The target was a DUF1273 domain-containing protein from Eubacteriales.

Target sequence: MLCFFIGHRNATTQLMPRLESAIKKHICDYNVTDFVVGQYGAFDRMAARAVINAKKIYPGISLSILLPYHPAERKVYAPEGYDSTFYPPGMENVPHRFAISRANKYMIMHCDYLMAYAWQPGSNSKHLVEFARRHNIITTQLAKEQELLNAKA

Starting minibinder sequence: NNFSEEEFREFVKEAFEKAGVPDASDEEVDEVLDDVYAFKEYEGDPDEEEIREFIKEATVYYLKEIAKKNN

In silico complex, binder last:
Amino acid sequence: MLCFFIGHRNATTQLMPRLESAIKKHICDYNVTDFVVGQYGAFDRMAARAVINAKKIYPGISLSILLPYHPAERKVYAPEGYDSTFYPPGMENVPHRFAISRANKYMIMHCDYLMAYAWQPGSNSKHLVEFARRHNIITTQLAKEQELLNAKA
Amino acid sequence: NNFSEEEFREFVKEAFEKAGVPDASDEEVDEVLDDVYAFKEYEGDPDEEEIREFIKEATVYYLKEIAKKNN
């Protein structure tokens, strides 16, 4: 089973306990073995750290970094703790200015589970979670009830 | 730039109309609007003119993608 991550670039470290707990549940209860994470902002960095820490306890899981651009054009070495890079199929036909959007949408459509922290109105992350909902993707929302209530305003 | 989501939706609807699709569904508008918010977030604080040009380009690209899927 594969899990992808979408969340706010301004996420704070107070989210970390919820993120770690949800990752453990996906490993133990949902049989997730493969995690894919983007490379933009605080939520992606926190998700990557949480998976790297989980690998110390669950050595059978993997972490890949999502590449929106062809690796020959923009080199991204897998950072310490990552197992690989992933460049989605068909991305070479996507104009560069759409590449990040299409890579994210590819991962949302091809994951078994989405883990999200995406509650702020008018944000890219909120729009991507709405895309996931429109396509019936199984999603775990990490936002607290109070954060979600503020989004309804 | 500080356009509201409603303003962005109207710009997308206008782009669909100019491309010959005056009755774009909410789902079609949402698909293009997703691209607009990605552009805003990752392309370094674009000004109004850059956003308007992007919306036109994104709408045309979306229609090309749909045409390929229906072929």

All structures and binding outcomes described here were predicted by computation, and none was measured.

The first mutant changed binder aspartate 34 to lysine and tyrosine 37 to histidine, both in helix 2. In the starting design, which served as the initial reference, Asp34 formed salt bridges with target Lys105 and Arg134 and hydrogen-bonded to His127, while Tyr37 lay against target Gly122 and His127. The mutant showed far poorer predicted binding and could not be placed on the target with confidence. A lysine facing basic residues probably turned attraction into repulsion, although the histidine may also have contributed.

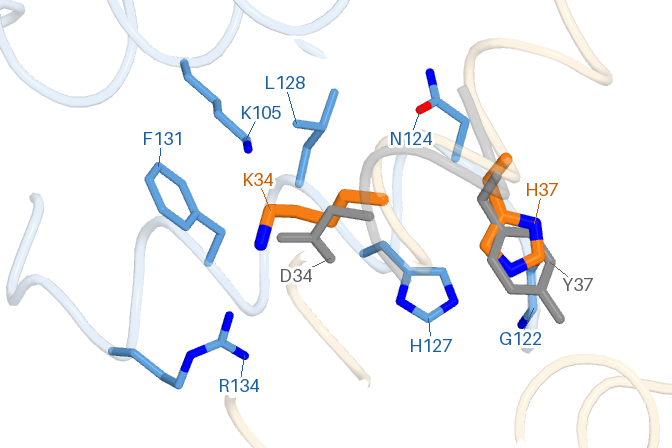
Binder aspartate 34 to lysine and tyrosine 37 to histidine (old side chains gray, new orange), with target residues including Lys105, His127 and Arg134 in blue. Here and below, any dashes link polar atoms that lie close in one sampled model; the description keeps to bonds found in a majority of the models.

Glutamate 5 to aspartate, in helix 1, was paired with leucine 33 to asparagine, in helix 2. Both original residues met target His127, Glu5 through a hydrogen bond and Leu33 through packing. Against the reference, the pair was predicted to make a poorer binder. Asp5 had no stable target contact and Asn33 only grazed His127, suggesting that a shorter acid and a polar amide covered this histidine less well.

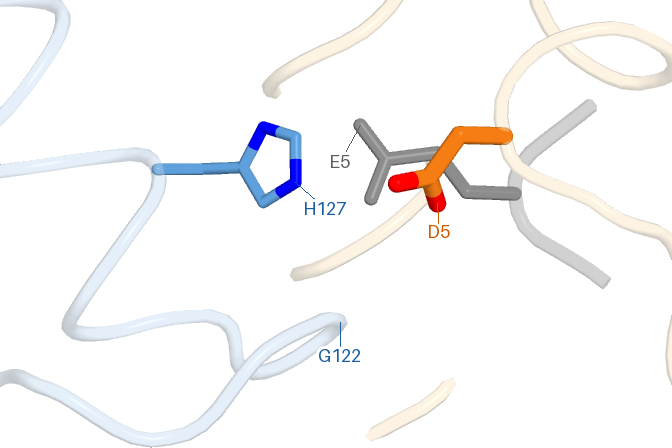
Binder glutamate 5 to aspartate, with target Gly122 and His127.

Another helix 2 mutant combined alanine 38 to glycine with glutamate 41 to aspartate. Ala38 had only brushed target Ser101 and Asn124, whereas Glu41 packed against target Arg9 and Asn124 and made a backbone hydrogen bond to Arg9. The mutations weakened computed binding. Gly38 gained a backbone hydrogen bond to Asn124, but Asp41 touched only Asn124, and binder Glu31 lost its salt bridge to target Arg134. Lost reach toward Arg9 and the low helix propensity of glycine were both plausible causes.

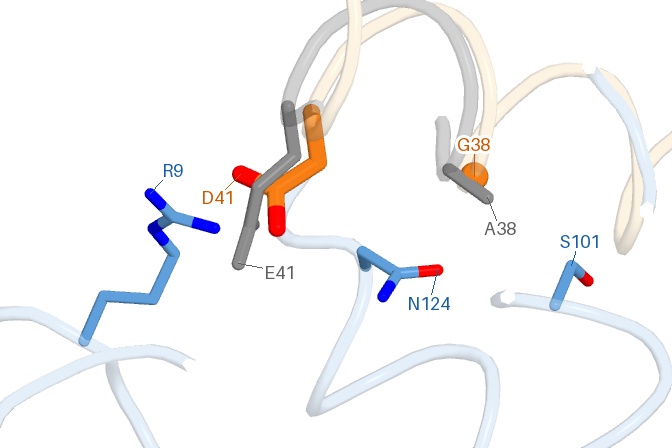
Binder glutamate 41 to aspartate and alanine 38 to glycine, with target Arg9, Ser101 and Asn124.

Tyrosine 37 to glutamine and tyrosine 42 to histidine were introduced together in helix 2. Tyr37 had covered target Gly122 and His127, and Tyr42 had rested against target Arg9, Tyr40 and Ile100 while hydrogen-bonding to Asn124. In the model, this mutant engaged the target far less strongly than the reference did. Gln37 contacted Asn124 and His127, and His42 stayed on Tyr40 and Ile100 with a hydrogen bond to Arg9. Since both positions remained in contact, the smaller polar side chains may simply have buried less nonpolar surface.

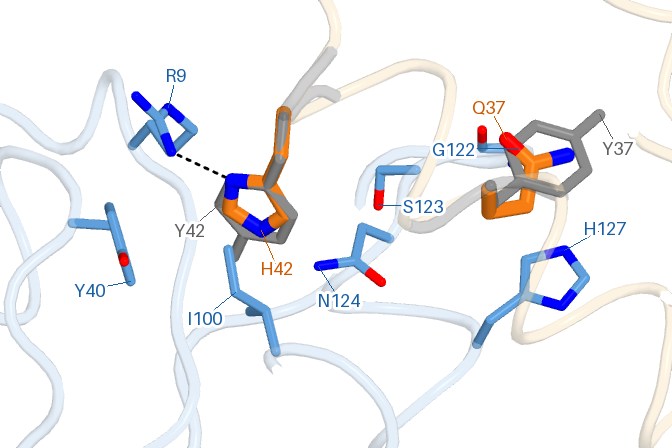
Binder tyrosine 42 to histidine and tyrosine 37 to glutamine, with target Arg9, Tyr40, Ile100, Asn124 and His127.

Aspartate 35 to alanine, in helix 2, accompanied phenylalanine 54 to isoleucine, in helix 3. Asp35 had touched target Phe98, hydrogen-bonded to Ser101 and paired with Arg102, and Phe54 had leaned on target Arg97 and Phe98. With these mutations, the modelled association seemed to deteriorate sharply. No reliable bound arrangement emerged, so new contacts could not be assigned. Removing an acid from a basic patch, removing a ring from beside Phe98, or both could have been responsible.

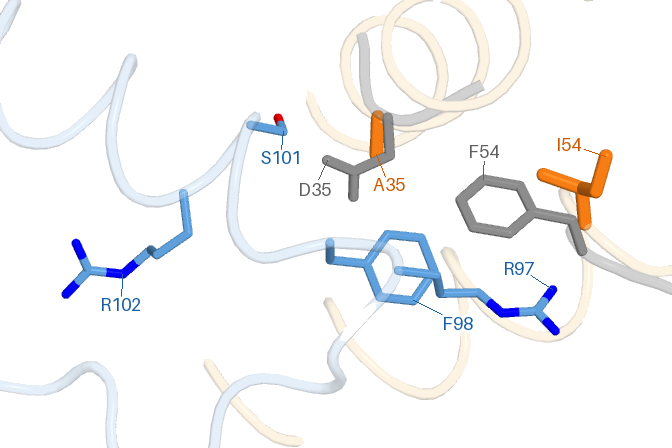
Binder aspartate 35 to alanine and phenylalanine 54 to isoleucine, with target Arg97, Phe98, Ser101 and Arg102.

Glutamate 27 to phenylalanine altered a helix 2 residue that had no persistent contact with the target. The mutant showed better predicted binding and became the reference. Phe27 packed against target Arg134 and His135, probably extending the interface, since an aromatic ring suits the flat faces of arginine and histidine. Polar contacts also shifted. Binder Glu31 gained a hydrogen bond to His135, and binder Asp35 replaced it in a salt bridge with target Lys105.

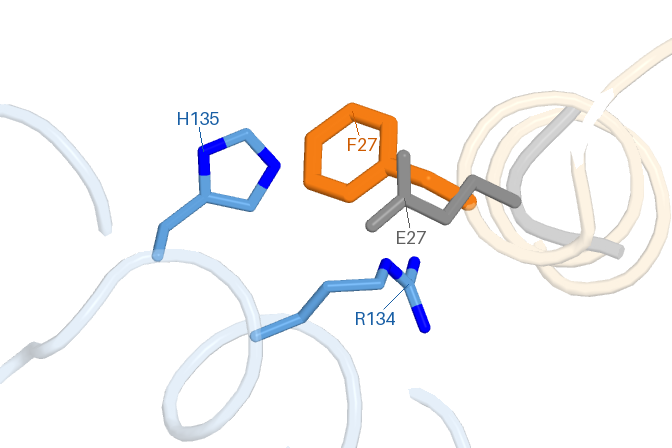
Binder glutamate 27 to phenylalanine, with target Arg134 and His135.

On the Phe27 background, tyrosine 37 to leucine replaced the ring lying over target Gly122 and His127. The mutation was predicted to leave the binder about as good as the reference. Leu37 met target Asn124 and His127, and neighbouring binder Ala38 settled against target Ser101. An aromatic ring thus appeared dispensable here when a sizeable hydrophobic side chain took its place. Tyr37 was retained.

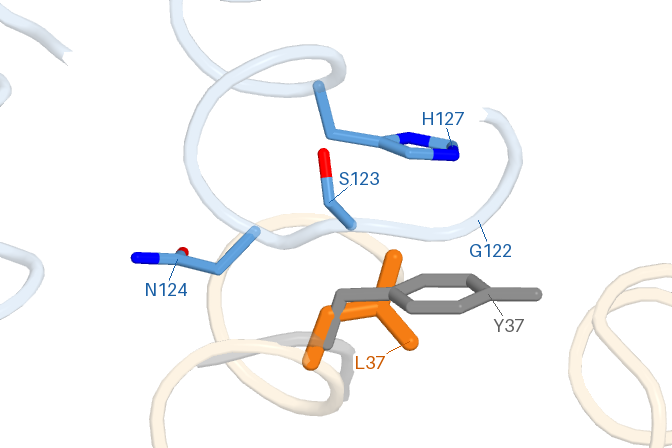
Binder tyrosine 37 to leucine, with target Gly122, Ser123, Asn124 and His127.

Leucine 33 to alanine was tested alone, at another helix 2 position adjoining target His127. It weakened predicted binding. Ala33 made no lasting contact with the target, and among other rearrangements binder Tyr42 lost its hydrogen bond to target Asn124. Consistent with the earlier asparagine mutant, position 33 appeared to need enough nonpolar bulk to reach His127.

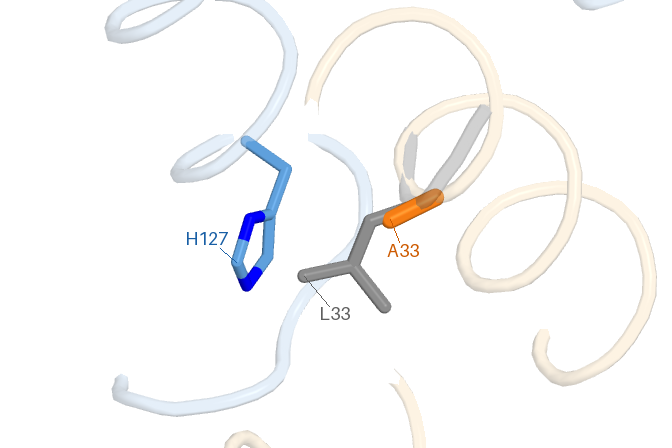
Binder leucine 33 to alanine, with target His127.

Glutamate 41 to methionine was combined with glutamate 65 to glutamine, in helix 3. In the reference, Glu41 lay against target Arg9 and Asn124 and formed a salt bridge with Arg9, while Glu65 paired with target Arg102. The mutant was computed to engage the target less strongly than the reference did. Met41 preserved the packing without the charge pairing, and Gln65 had no stable partner. Neutralizing acids that faced arginines was the likely cost, though its division between the sites was unresolved.

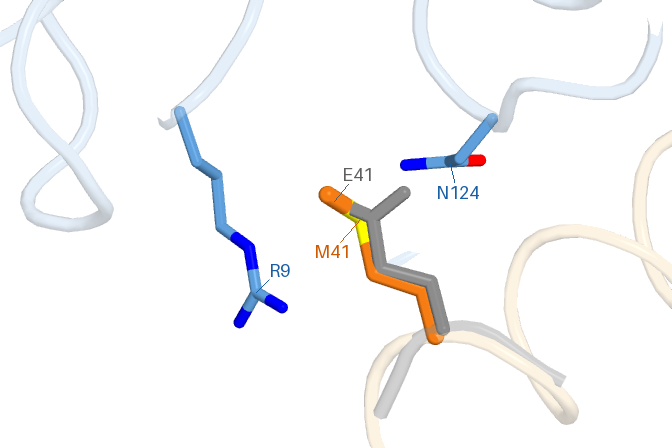
Binder glutamate 41 to methionine, with target Arg9 and Asn124.

Phenylalanine 27 to aspartate and glutamate 28 to aspartate changed adjacent residues of helix 2. Phe27 had covered target Arg134 and His135, whereas Glu28 had no regular contact. With this pair, the predicted association seemed to deteriorate. Asp27 scarcely reached Arg134, Asp28 remained unengaged, and the salt bridge to target Lys105 reverted from binder Asp35 to Glu31. Loss of the ring was the probable cause, suggesting that a nearby arginine was not enough to make an acid useful.

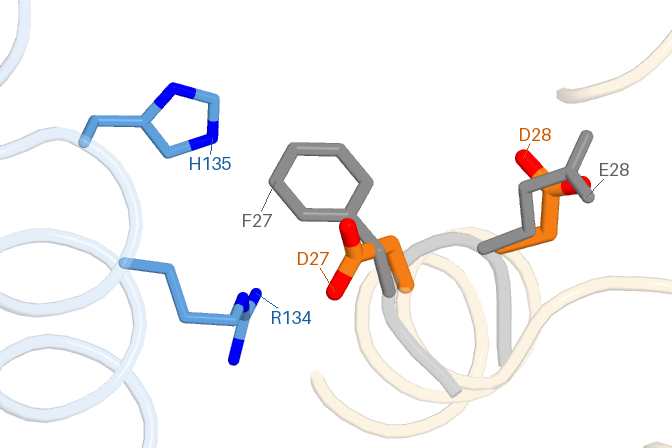
Binder phenylalanine 27 to aspartate and glutamate 28 to aspartate, with target Arg134 and His135.

Alanine 38 to proline affected a residue in marginal contact with target Ser101 and Asn124. The mutant showed much poorer computed binding, and its position on the target was uncertain. Proline lacks the amide hydrogen needed for helical hydrogen bonding, so it probably distorted helix 2, which carried much of the interface.

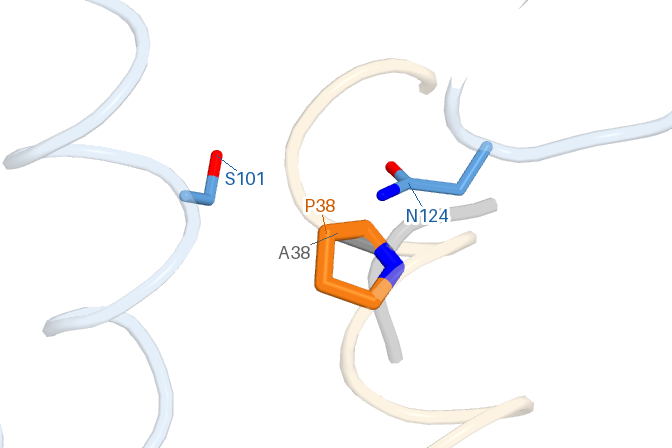
Binder alanine 38 to proline, with target Ser101 and Asn124.

Aspartate 35 to glutamate was paired with tyrosine 61 to tryptophan, in helix 3. Asp35 had hydrogen-bonded to target Ser101 and formed salt bridges with Arg102 and Lys105, and Tyr61 had rested on target Pro95, Phe98 and Arg102. Against the reference, the pair was predicted to leave binding essentially unchanged, and it was not adopted. Glu35 kept Ser101 and Lys105, while Trp61 covered target Val94, Pro95 and Phe98. Both positions lost Arg102, as did binder Glu65, so the larger ring may have compensated for lost charge pairing.

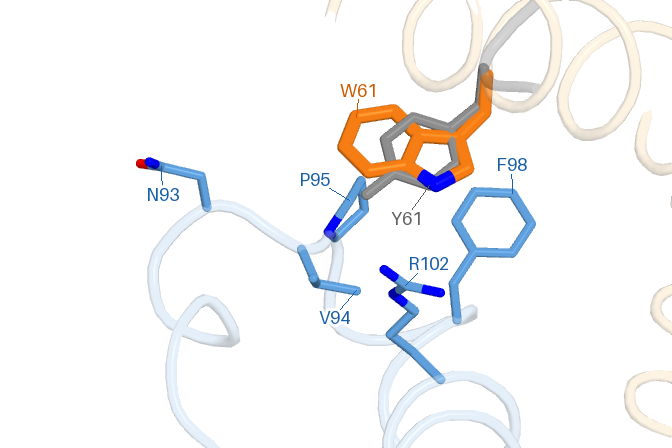
Binder tyrosine 61 to tryptophan, with target Val94, Pro95, Phe98 and Arg102.

Aspartate 30 to tryptophan replaced a helix 2 residue that lay against target Arg134. The mutation weakened modelled binding. Trp30 touched target His127 as well as Arg134, and binder Glu41 regained its backbone hydrogen bond to target Arg9. These added contacts did not explain the outcome, although the indole may have been too bulky for the site.

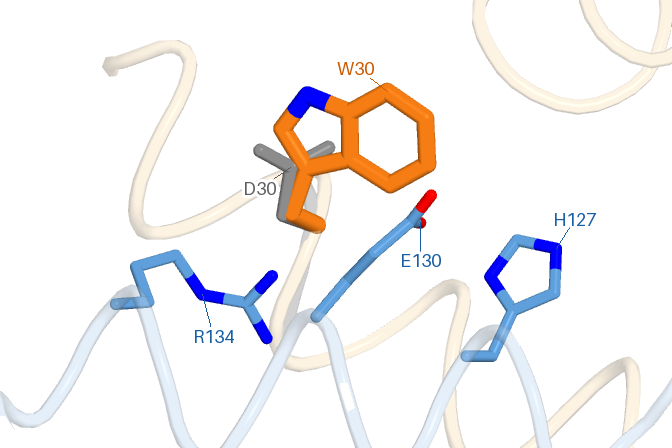
Binder aspartate 30 to tryptophan, with target His127, Glu130 and Arg134.

In helix 3, glutamate 57 to leucine was combined with alanine 58 to valine. Both original residues touched target Phe98, and Glu57 also packed and formed a salt bridge with target Arg97. The mutant was predicted to engage the target about as strongly as the reference did, and was not carried forward. Leu57 only skimmed Arg97, while Val58 stayed on Phe98. Either the salt bridge mattered little or gains elsewhere, including contact between binder Asp34 and target His127, offset its loss.

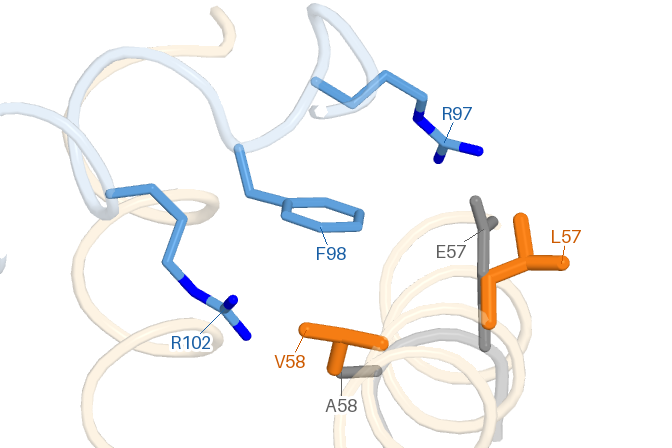
Binder glutamate 57 to leucine and alanine 58 to valine, with target Arg97, Phe98 and Arg102.

Aspartate 30 to serine was introduced with tyrosine 42 to phenylalanine. In the reference, Asp30 touched target Arg134, and Tyr42 packed against target Tyr40 and Ile100 and hydrogen-bonded to Asn124. With these mutations, the computed association seemed to improve, and the mutant became the reference. Ser30 remained against Arg134, Phe42 nestled among target Arg9, Tyr40, Ile100 and Asn124, and binder Glu41 gained a hydrogen bond to the Asn124 backbone. Removing the hydroxyl may have let the ring seat better, but neither mutation was tested alone.

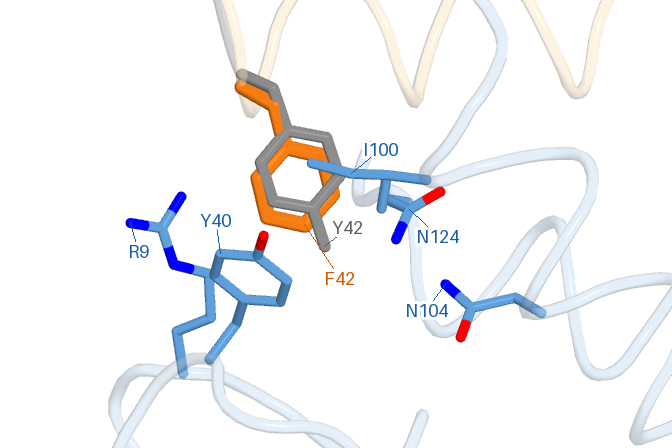
Binder tyrosine 42 to phenylalanine, with target Arg9, Tyr40, Ile100 and Asn124.

Glutamate 48 to aspartate shortened a helix 3 residue with no sustained target contact. The mutant showed roughly unchanged predicted binding, and the reference was kept. Asp48 was likewise unengaged, consistent with a conservative change outside the interface.

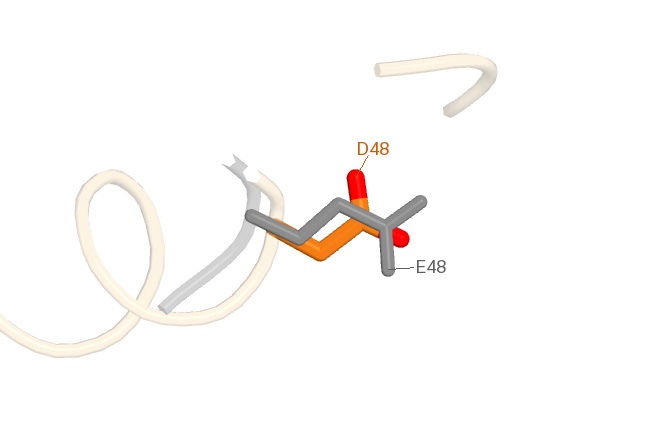
Binder glutamate 48 to aspartate, with no target residue near enough to be drawn.

Serine 25 to threonine, in a loop, was combined with glutamate 28 to aspartate, in helix 2. Neither original residue had a stable partner on the target. The pair was predicted to leave the binder comparable to the reference, and was not retained. Thr25 and Asp28 also stayed unengaged. This tolerance supported attributing the earlier decline at positions 27 and 28 to the loss of Phe27.

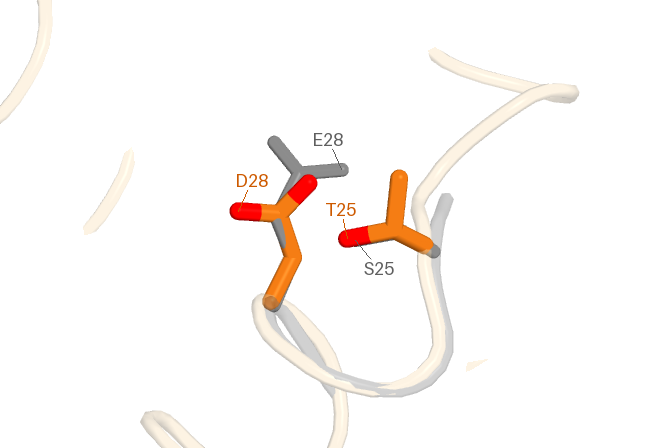
Binder serine 25 to threonine and glutamate 28 to aspartate, with no target residue close enough to appear.

The best design overall carried glutamate 27 to phenylalanine, aspartate 30 to serine and tyrosine 42 to phenylalanine. It was predicted to bind far better than the starting design, with a confidently modelled interface.

Final sequence: NNFSEEEFREFVKEAFEKAGVPDASDFEVSEVLDDVYAFKEFEGDPDEEEIREFIKEATVYYLKEIAKKNN

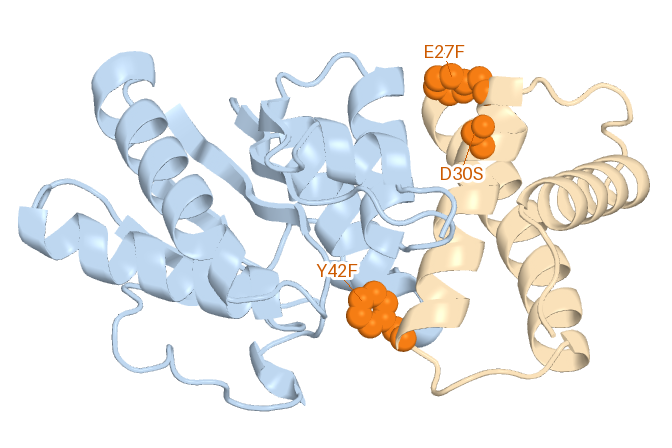
The final complex, with the target in pale blue, the binder in pale orange and side chains that differ from the start as orange spheres.

Overall, the predictions favored a binder that met this basic surface with well-placed acids and hydrophobic packing, chiefly from helix 2. Binder Glu31, Asp34, Asp35 and Glu65 paired with the patch formed by target Arg102, Lys105 and Arg134, and the long acid Glu41 reached target Arg9. The favored packing residues were an aromatic at position 27 against target Arg134 and His135, leucine at 33 and tyrosine or leucine at 37 against target His127, and phenylalanine at 42 against target Tyr40 and Ile100, the last in combination with a small serine at 30. In helix 3, Phe54, Ala58 and Tyr61 surrounded target Phe98, and paired mutations involving positions 57, 58 and 61 were tolerated.

The predictions disfavored proline at binder position 38, tryptophan at 30, alanine at 33 and an acid at 27. On evidence from double mutants only, they also argued against reversing the charge at 34, neutralizing 35, 41 or 65, shortening Glu5 or Glu41, placing glycine at 38, removing the ring at 54, and putting smaller polar side chains at 33, 37 or 42.